A binder for this site on leukocyte cysteine proteinase inhibitor 1, from Archelosauria, faced a mixed chemical problem. Nonpolar side chains lay among charged groups and exposed loop backbone, so covering the greasy surface risked cutting polar neighbors off from water without offering them another partner.

Target sequence: MMTGGLSDTKAATPEIQHIVNQVKPQFESKENRNCAMFVAIAYRTQVVAGTIYFIKVQVSDATYAHLKVFQSLPHENEGPSLVSFQTGKTRDDPLTYF

Starting minibinder, 90 residues: EVLFRERIKVKFKSPSSLFKILVEQDKYFSVLNKYFSEKEMEEINAFMNEFVNKVAKRKPGEDIEVETEIGGFKVSYKYKDGKVYQSVER

Predicted complex (target, then binder):
């Protein structure tokens, strides 16, 4: 019933980088690309039956991607899933719903 | 006007796994993103979560059907016989 609203944009933490590292293979497979750089920059969250994350990730010196990631509840012992993503983003592009 | 109307087959073991199936529908969210504000998208996700929880708590044989109005559109979910029916229309 009472889900959380979409959070403000926050700076990435080591925990967010850990999530990003876990979905990196999914991103690389869908993009058919090996990413030497995959650094979490910022994120927003919404609590649902788990948590939806929108995460800005730096994928090169000049290029960013926005990831939509779903993390199930802790008791389910499942890793995060890459739901969708947008590429070709800049550092200043806002994290929005998608 | 009908923005979206689809039926999908779902196989899930928990509210989280059903939510994951529903949130992974790129076509649905691509359509919603064109017509709804950020706040309205947040409301739609919260409504989807409410639906998922009702499905999880259903009695054997019970069909779940919910609808609401967001942004002037009727947003509906129904669960029956392993399928989810979704629509957005005005």
């Amino acid at each position: 019933m009472m889900t959380g609203g979409l959070s403000d944009t926050k700076a990435a933490t080591p925990e967010i980088q850990h999530i990003v590292n876990q979905v990196k293979p999914q991103f690389e497979s869908k993009e058919n690309r090996n990413c030497a750089m995959f650094v979490a920059i910022a994120y927003r969250t919404q609590v649902v039956a788990g948590t939806i994350y929108f995460i800005k990730v730096q994928v090169s010196d000049a290029t960013y991607a926005h990831l939509k990631v779903f993390q199930s509840l802790p008791h389910e012992n499942e890793g995060p899933s890459l739901v969708s993503f947008q590429t070709g983003k800049t550092r200043d592009d806002p994290l929005t719903y998608f | 006007e009908v923005l979206f109307r689809e039926r999908i087959k779902v196989k899930f073991k928990s509210p989280s796994s059903l939510f994951k199936i529903l949130v992974e529908q790129d076509k649905y969210f691509s359509v919603l993103n064109k017509y709804f504000s950020e706040k309205e998208m947040e409301e739609i996700n919260a409504f989807m979560n409410e639906f998922v929880n009702k499905v999880a708590k259903r009695k054997p044989g019970e069909d779940i059907e919910v609808e609401t109005e967001i942004g002037g559109f009727k947003v509906s979910y129904k669960y029956k016989d392993g399928k989810v029916y979704q629509s957005v229309e005005r």

All structures and binding outcomes here were computed, with no affinity measurements behind them. Each mutant was built on and compared with the reference, meaning the best design up to that point. Substitutions always refer to the binder.

## Mutant 1: S16Q+N49T

Binder S16, in helix 1, hydrogen-bonded to target E76 and the A49 backbone while contacting F70 and S72. Binder N49, in helix 3, lay against target V48 and also bonded to the A49 backbone. Edited by S16Q+N49T, the binder was predicted to bind far less strongly.

Q16 still touched the target and T49 only grazed it, with neither making hydrogen bonds. Losing those bonds probably hurt, though the blame could not be divided.

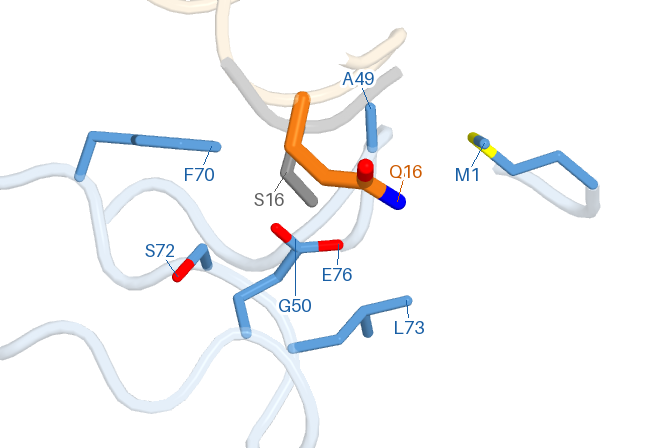
S16Q near target A49, F70, S72 and E76, with the old side chain gray, the new one orange and target residues blue. Throughout, dashed lines are the polar contacts of just the one model drawn; only those that persist from model to model count as bonds in the text.

## Mutant 2: S16D

This substitution put a carboxylate in place of the serine that bonded to target A49 and E76. The S16D variant was predicted to bind much worse.

No reliable binding geometry emerged. Aspartate cannot normally donate a hydrogen bond as serine does, and it probably repelled target E76.

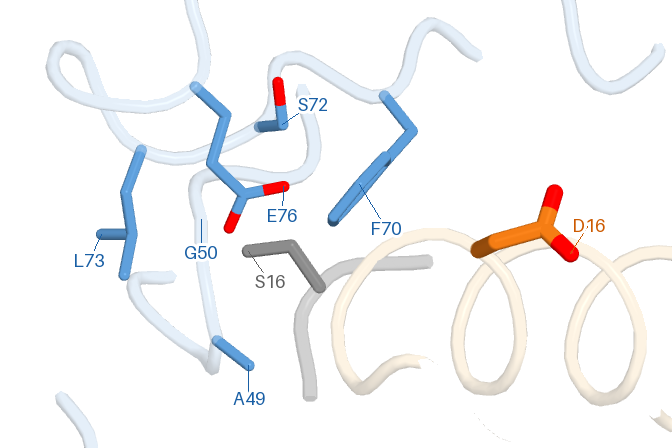
S16D laid onto the earlier design's pose, near target A49, S72 and E76.

## Mutant 3: F19L+E42K

Binder F19, in helix 1, rested on target V48, I52 and F70, while binder E42, in helix 3, contacted target G5 and L6. The evaluation of F19L+E42K predicted a far looser binder than the reference.

The binder could not be placed with confidence. A smaller side chain on the nonpolar patch, the charge reversal, or both could have been responsible.

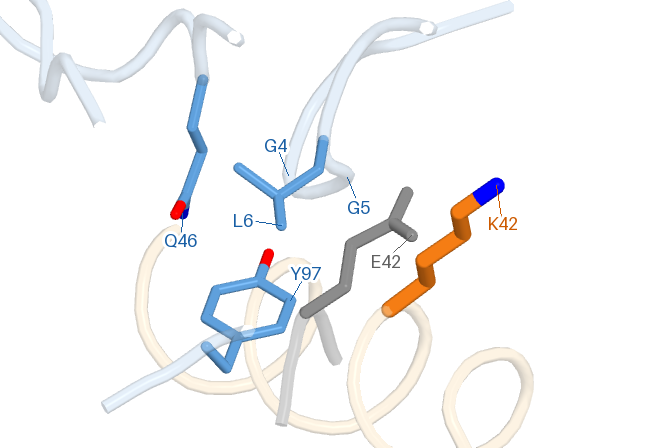
E42K near target G5, L6, Q46 and Y97.

## Mutant 4: S17T+E42K

Binder S17, in helix 1, only brushed target E76, and binder E42 lay against target G5 and L6. When S17T+E42K was modeled, the complex was greatly destabilized.

T17 made no lasting contact, and K42 touched target G5 and Y97 but not L6. Its presence in both this pair and the previous one made lysine suspect, without isolating its effect.

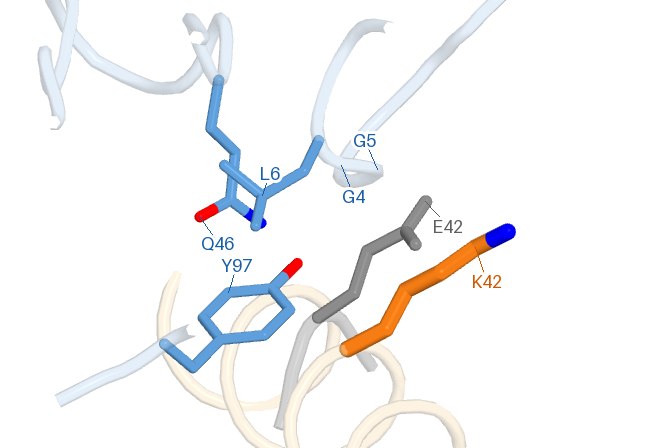
E42K beside target G5, L6 and Y97.

## Mutant 5: E38D

Binder E38, in helix 3, touched target L6 and formed a salt bridge with R44. With E38D, the binder was expected to bind about as strongly, and the reference stayed.

D38 kept the salt bridge and exchanged target L6 for T96 and a hydrogen bond to the Y97 backbone, which binder N33 also reached. The shorter acid apparently found equivalent partners.

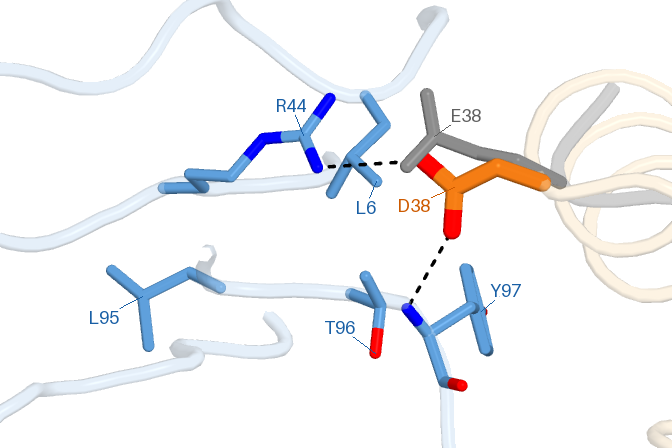
E38D near target L6, R44, T96 and Y97.

## Mutant 6: E42D

This substitution shortened the acid beside target G5 and L6. The E42D variant was predicted to bind about as well and was not retained.

D42 touched target G5 and Y97 and hydrogen-bonded to Y97 and the L6 backbone; binder N33 again bonded to the Y97 backbone. The new bonds may only have repaid the cost of taking polar groups out of water.

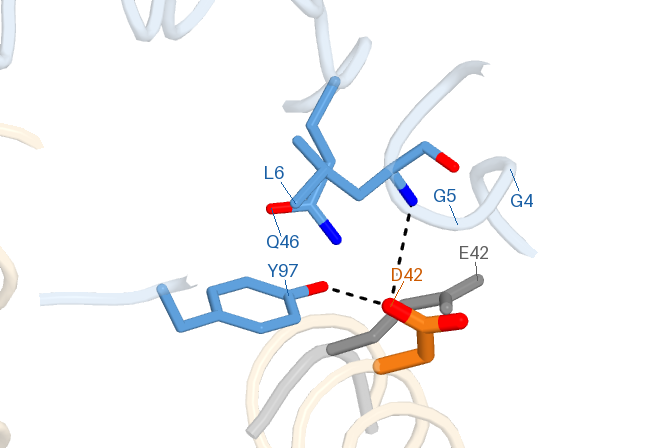
E42D among target G5, L6, Q46 and Y97.

## Mutant 7: F19L+K20E

Binder F19 covered target V48, I52 and F70, and its helix 1 neighbor K20 also leaned on F70. F19L+K20E gave a binder predicted to be much looser than the reference.

No dependable complex was obtained. Both mutants containing L19 had now behaved this way, suggesting that leucine covered the patch poorly, although each also carried a charge reversal.

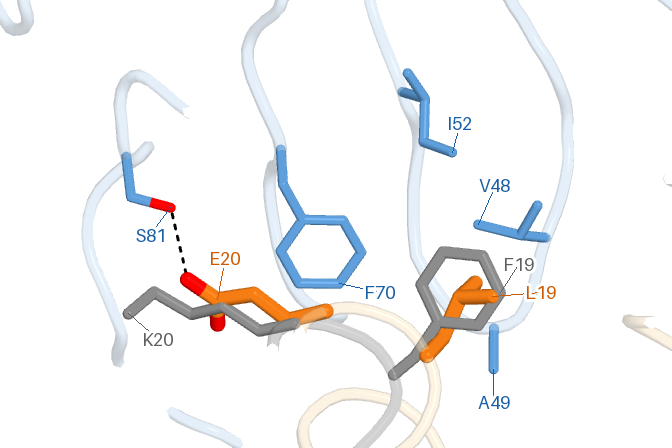
F19L+K20E near target V48, I52, F70 and S81.

## Mutant 8: E42T

Here the glutamate against target G5 and L6 gave way to a small, neutral residue. When E42T was modeled, the stability of the complex was essentially unaffected, so the reference stood.

T42 kept the contact with target G5, and its backbone hydrogen-bonded to target Q46. A negative charge therefore seemed dispensable here.

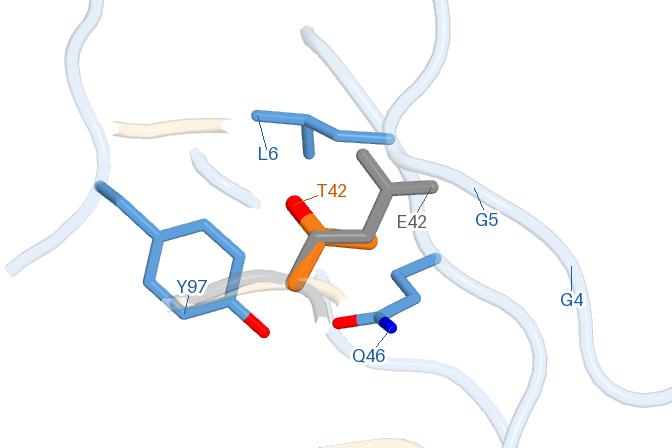
E42T near target G5, L6 and Q46.

## Mutant 9: N45E

Binder N45, in helix 3, lay against target Q46 and hydrogen-bonded to Y97. Once edited by N45E, the binder was predicted to bind far less strongly.

E45 touched both target residues but lost the hydrogen bond. A longer, charged side chain was probably costly to bury without a partner.

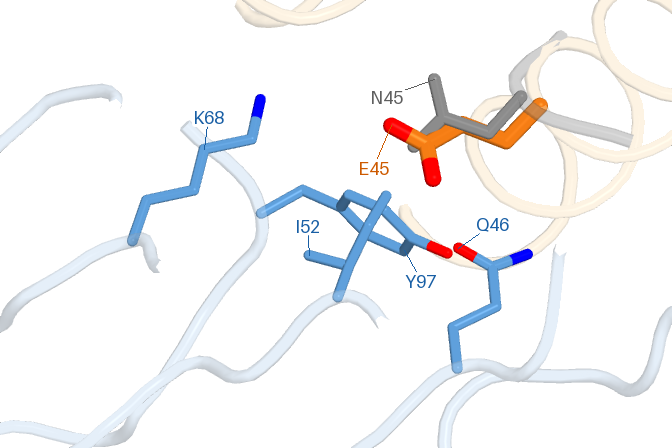
N45E near target Q46, K68 and Y97.

## Mutant 10: E38V

This substitution placed a nonpolar residue where glutamate had touched target L6 and paired with R44. The E38V variant was computed to bind worse.

V38 contacted only target Y97. Since aspartate had been tolerated, the likely cause was the loss of a group able to make salt bridges or hydrogen bonds.

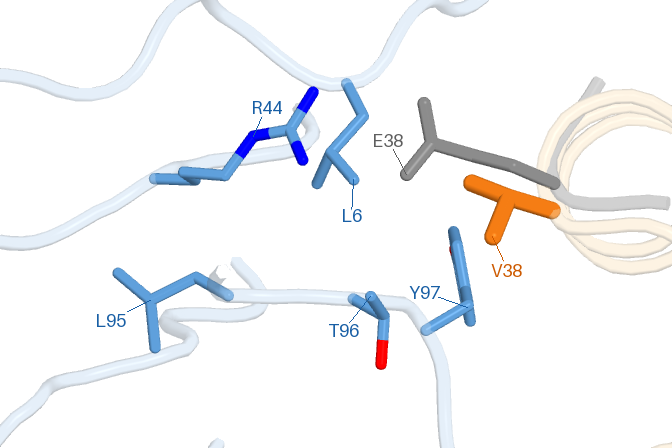
E38V near target L6, R44 and Y97.

## Mutant 11: F19Y+F29Q

Binder F19 sat on target V48, I52 and F70, whereas binder F29, in helix 2, only skimmed target K68 and F98. In the evaluation of F19Y+F29Q, the predicted result was a looser binder than the reference.

Y19 kept the same partners, and Q29 gained a hydrogen bond to target K68. These contacts did not explain the decline, though a hydroxyl on a nonpolar patch might have carried a cost.

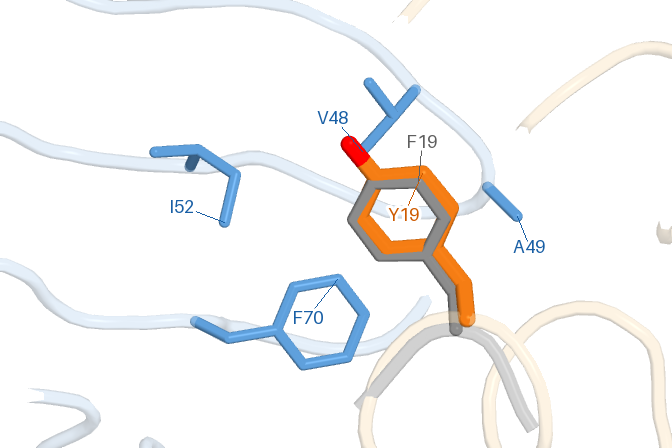
F19Y beside target V48, A49, I52 and F70.

## Mutant 12: F19W

This substitution enlarged the ring lying on target V48, I52 and F70. When F19W was modeled, the complex was strongly destabilized.

W19 touched target V48 and A49 but lost I52 and F70, and a new bond from binder N33 to the target Y97 backbone did not compensate. The indole was probably too bulky to settle where phenylalanine had.

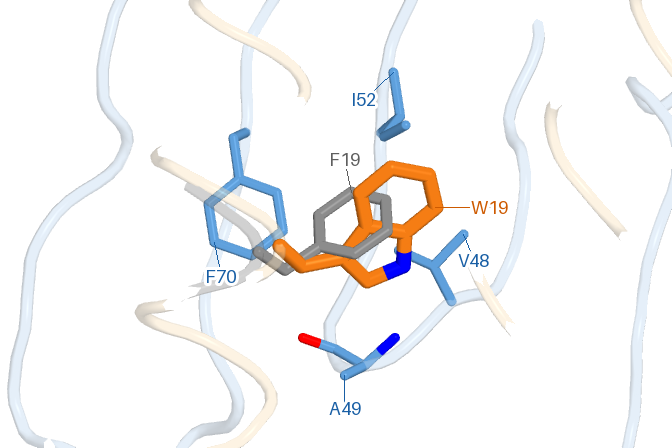
F19W near target V48, A49, I52 and F70.

## Mutant 13: N49Y

Binder N49 contacted target V48 and hydrogen-bonded to the A49 backbone. Carrying N49Y, the binder was expected to bind much less strongly.

Its position on the target became uncertain. Together with the earlier T49 mutant, this suggested that asparagine had the particular reach and donor group that the loop backbone required.

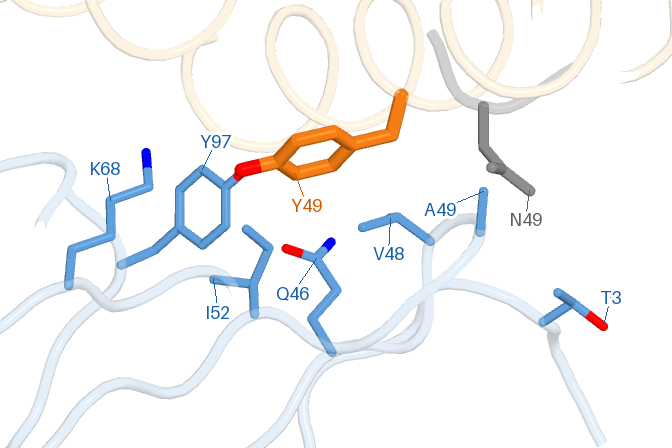
N49Y near target Q46, V48 and A49.

## Mutant 14: V23L+N45T

Binder V23, in helix 1, scarcely reached target I52, K68 and V83; binder N45 touched target Q46 and bonded to Y97. The V23L+N45T variant was predicted to bind better and became the reference.

L23 settled onto target I52 and F70, and T45 preserved the bond to Y97, although binder S16 lost its hold on target A49 and S72. Fuller nonpolar coverage was a plausible reason, but neither substitution was tested alone.

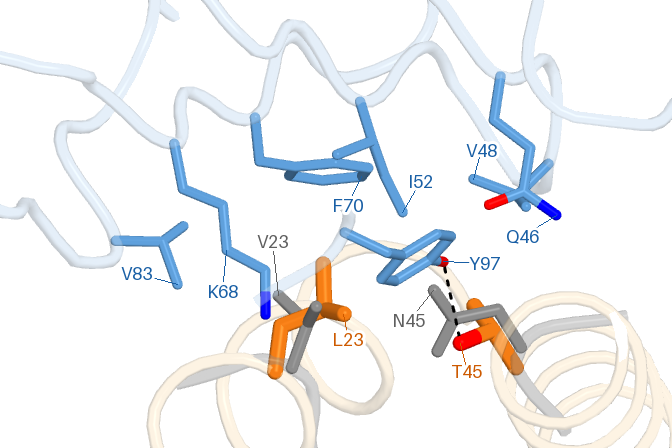
V23L+N45T near target Q46, I52, F70, V83 and Y97.

## Mutant 15: F19Y+L23I

In the new reference, binder F19 and L23 shared target I52 and F70, with F19 also on V48. F19Y+L23I yielded a binder predicted to be far looser than that reference.

Y19 retained only target F70, and I23 touched V83 instead of its former partners. Binder K20 lost target S81, while binder E38 traded target L6 for the Y97 backbone. Uncovering target V48 and I52 probably mattered, whichever substitution caused it.

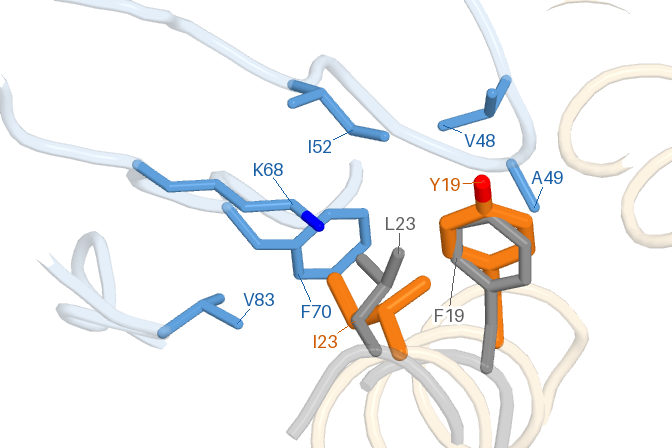
F19Y+L23I near target V48, I52, F70 and V83.

## Mutant 16: F29M

In this reference, binder F29 rested against target F98. When F29M was modeled, the complex was destabilized.

M29 made only glancing contact with target K68 and F98. It apparently gave up the aromatic contact without offering the lysine a polar partner.

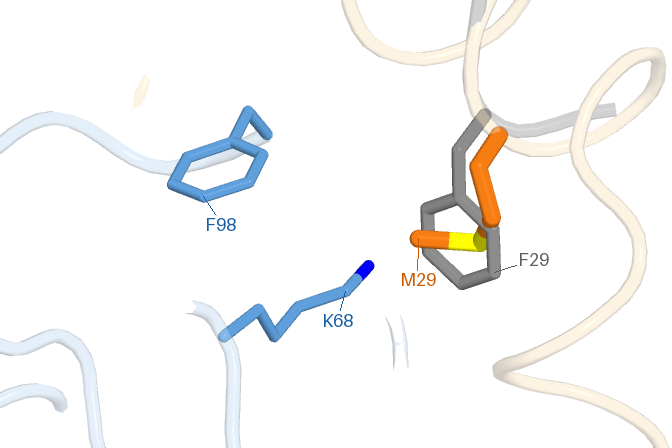
F29M near target K68 and F98.

## Mutant 17: E24M

Binder E24, in helix 1, lay against target V83. With E24M, the binder was predicted to bind more strongly, and this mutant became the reference.

M24 kept the same partner, and an uncharged side chain probably suited that valine better. Elsewhere, binder S14 bonded to target E76, and binder S16 regained target A49 and S72 while leaving F70. Binder F29 lost its contact with target F98.

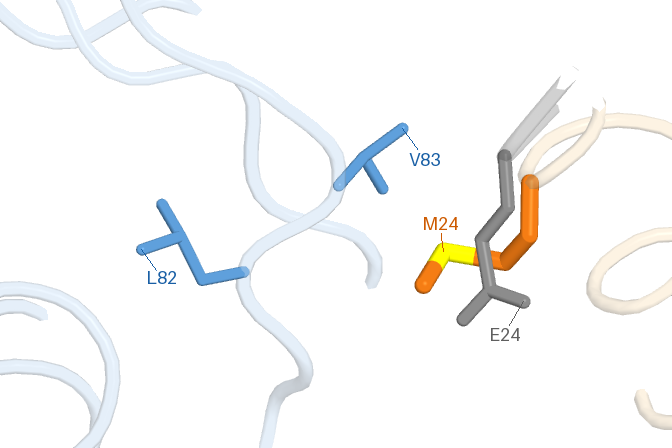
E24M beside target L82 and V83.

## Mutant 18: F29Q

Binder F29 now did no more than brush target K68. The F29Q variant was predicted to bind better and was carried forward.

Q29 hydrogen-bonded to target K68 and touched V83, probably making better use of the position than an idle ring. Binder S16 gained a bond to the target L73 backbone and binder M24 reached target S81. Binder E38 exchanged target L6 and R44 for T96, and binder T45 left target Q46. The result cast suspicion on Y19 in mutant 11, although the backgrounds differed.

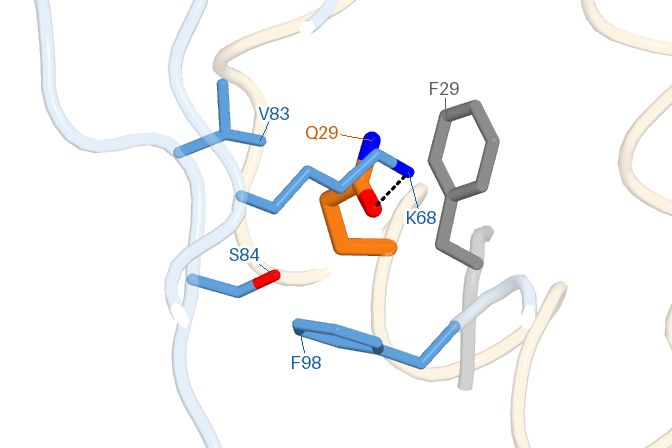
F29Q near target K68, V83, S84 and F98.

## The resulting design

The best design overall carried V23L+E24M+F29Q+N45T. It was predicted to bind far better than the start, with a confidently modeled interface.

Final sequence: EVLFRERIKVKFKSPSSLFKILLMQDKYQSVLNKYFSEKEMEEITAFMNEFVNKVAKRKPGEDIEVETEIGGFKVSYKYKDGKVYQSVER

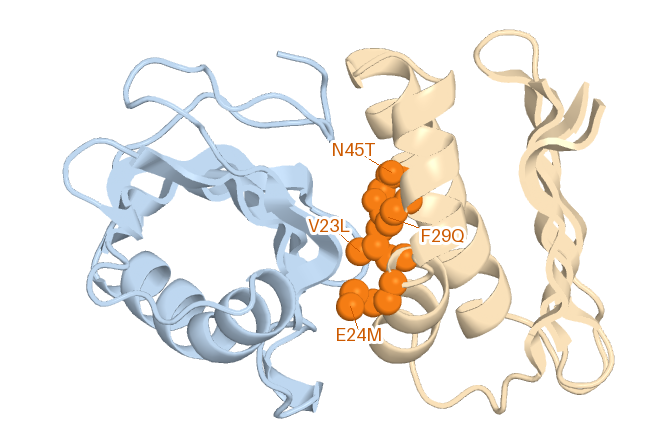
The whole final complex, with the target pale blue, the binder pale orange and side chains that differ from the start shown as orange spheres.

## What the predictions favored

The predictions favored a closely fitted nonpolar center. Binder F19 and L23 covered target V48, I52 and F70, K20 flanked them at target F70 and S81, and M24 extended the coverage over target V83. Tryptophan at binder position 19 was disfavored, as was every pair containing leucine or tyrosine there.

Around that center, they favored neutral hydrogen-bonding side chains of suitable length: binder S14 and S16 for target E76, S16 and N49 for the target A49 backbone, Q29 for target K68, and threonine or asparagine at binder position 45 for target Y97. Acids at binder positions 16 and 45, tyrosine at 49 and methionine at 29 were the changes to avoid.

The helix 3 edge was more permissive. Binder position 38 accepted either acid but not valine, although its salt bridge was absent from the final model. Position 42 accepted glutamate, aspartate or threonine, while lysine remained suspect. Added hydrogen bonds at this edge did not by themselves improve predicted binding.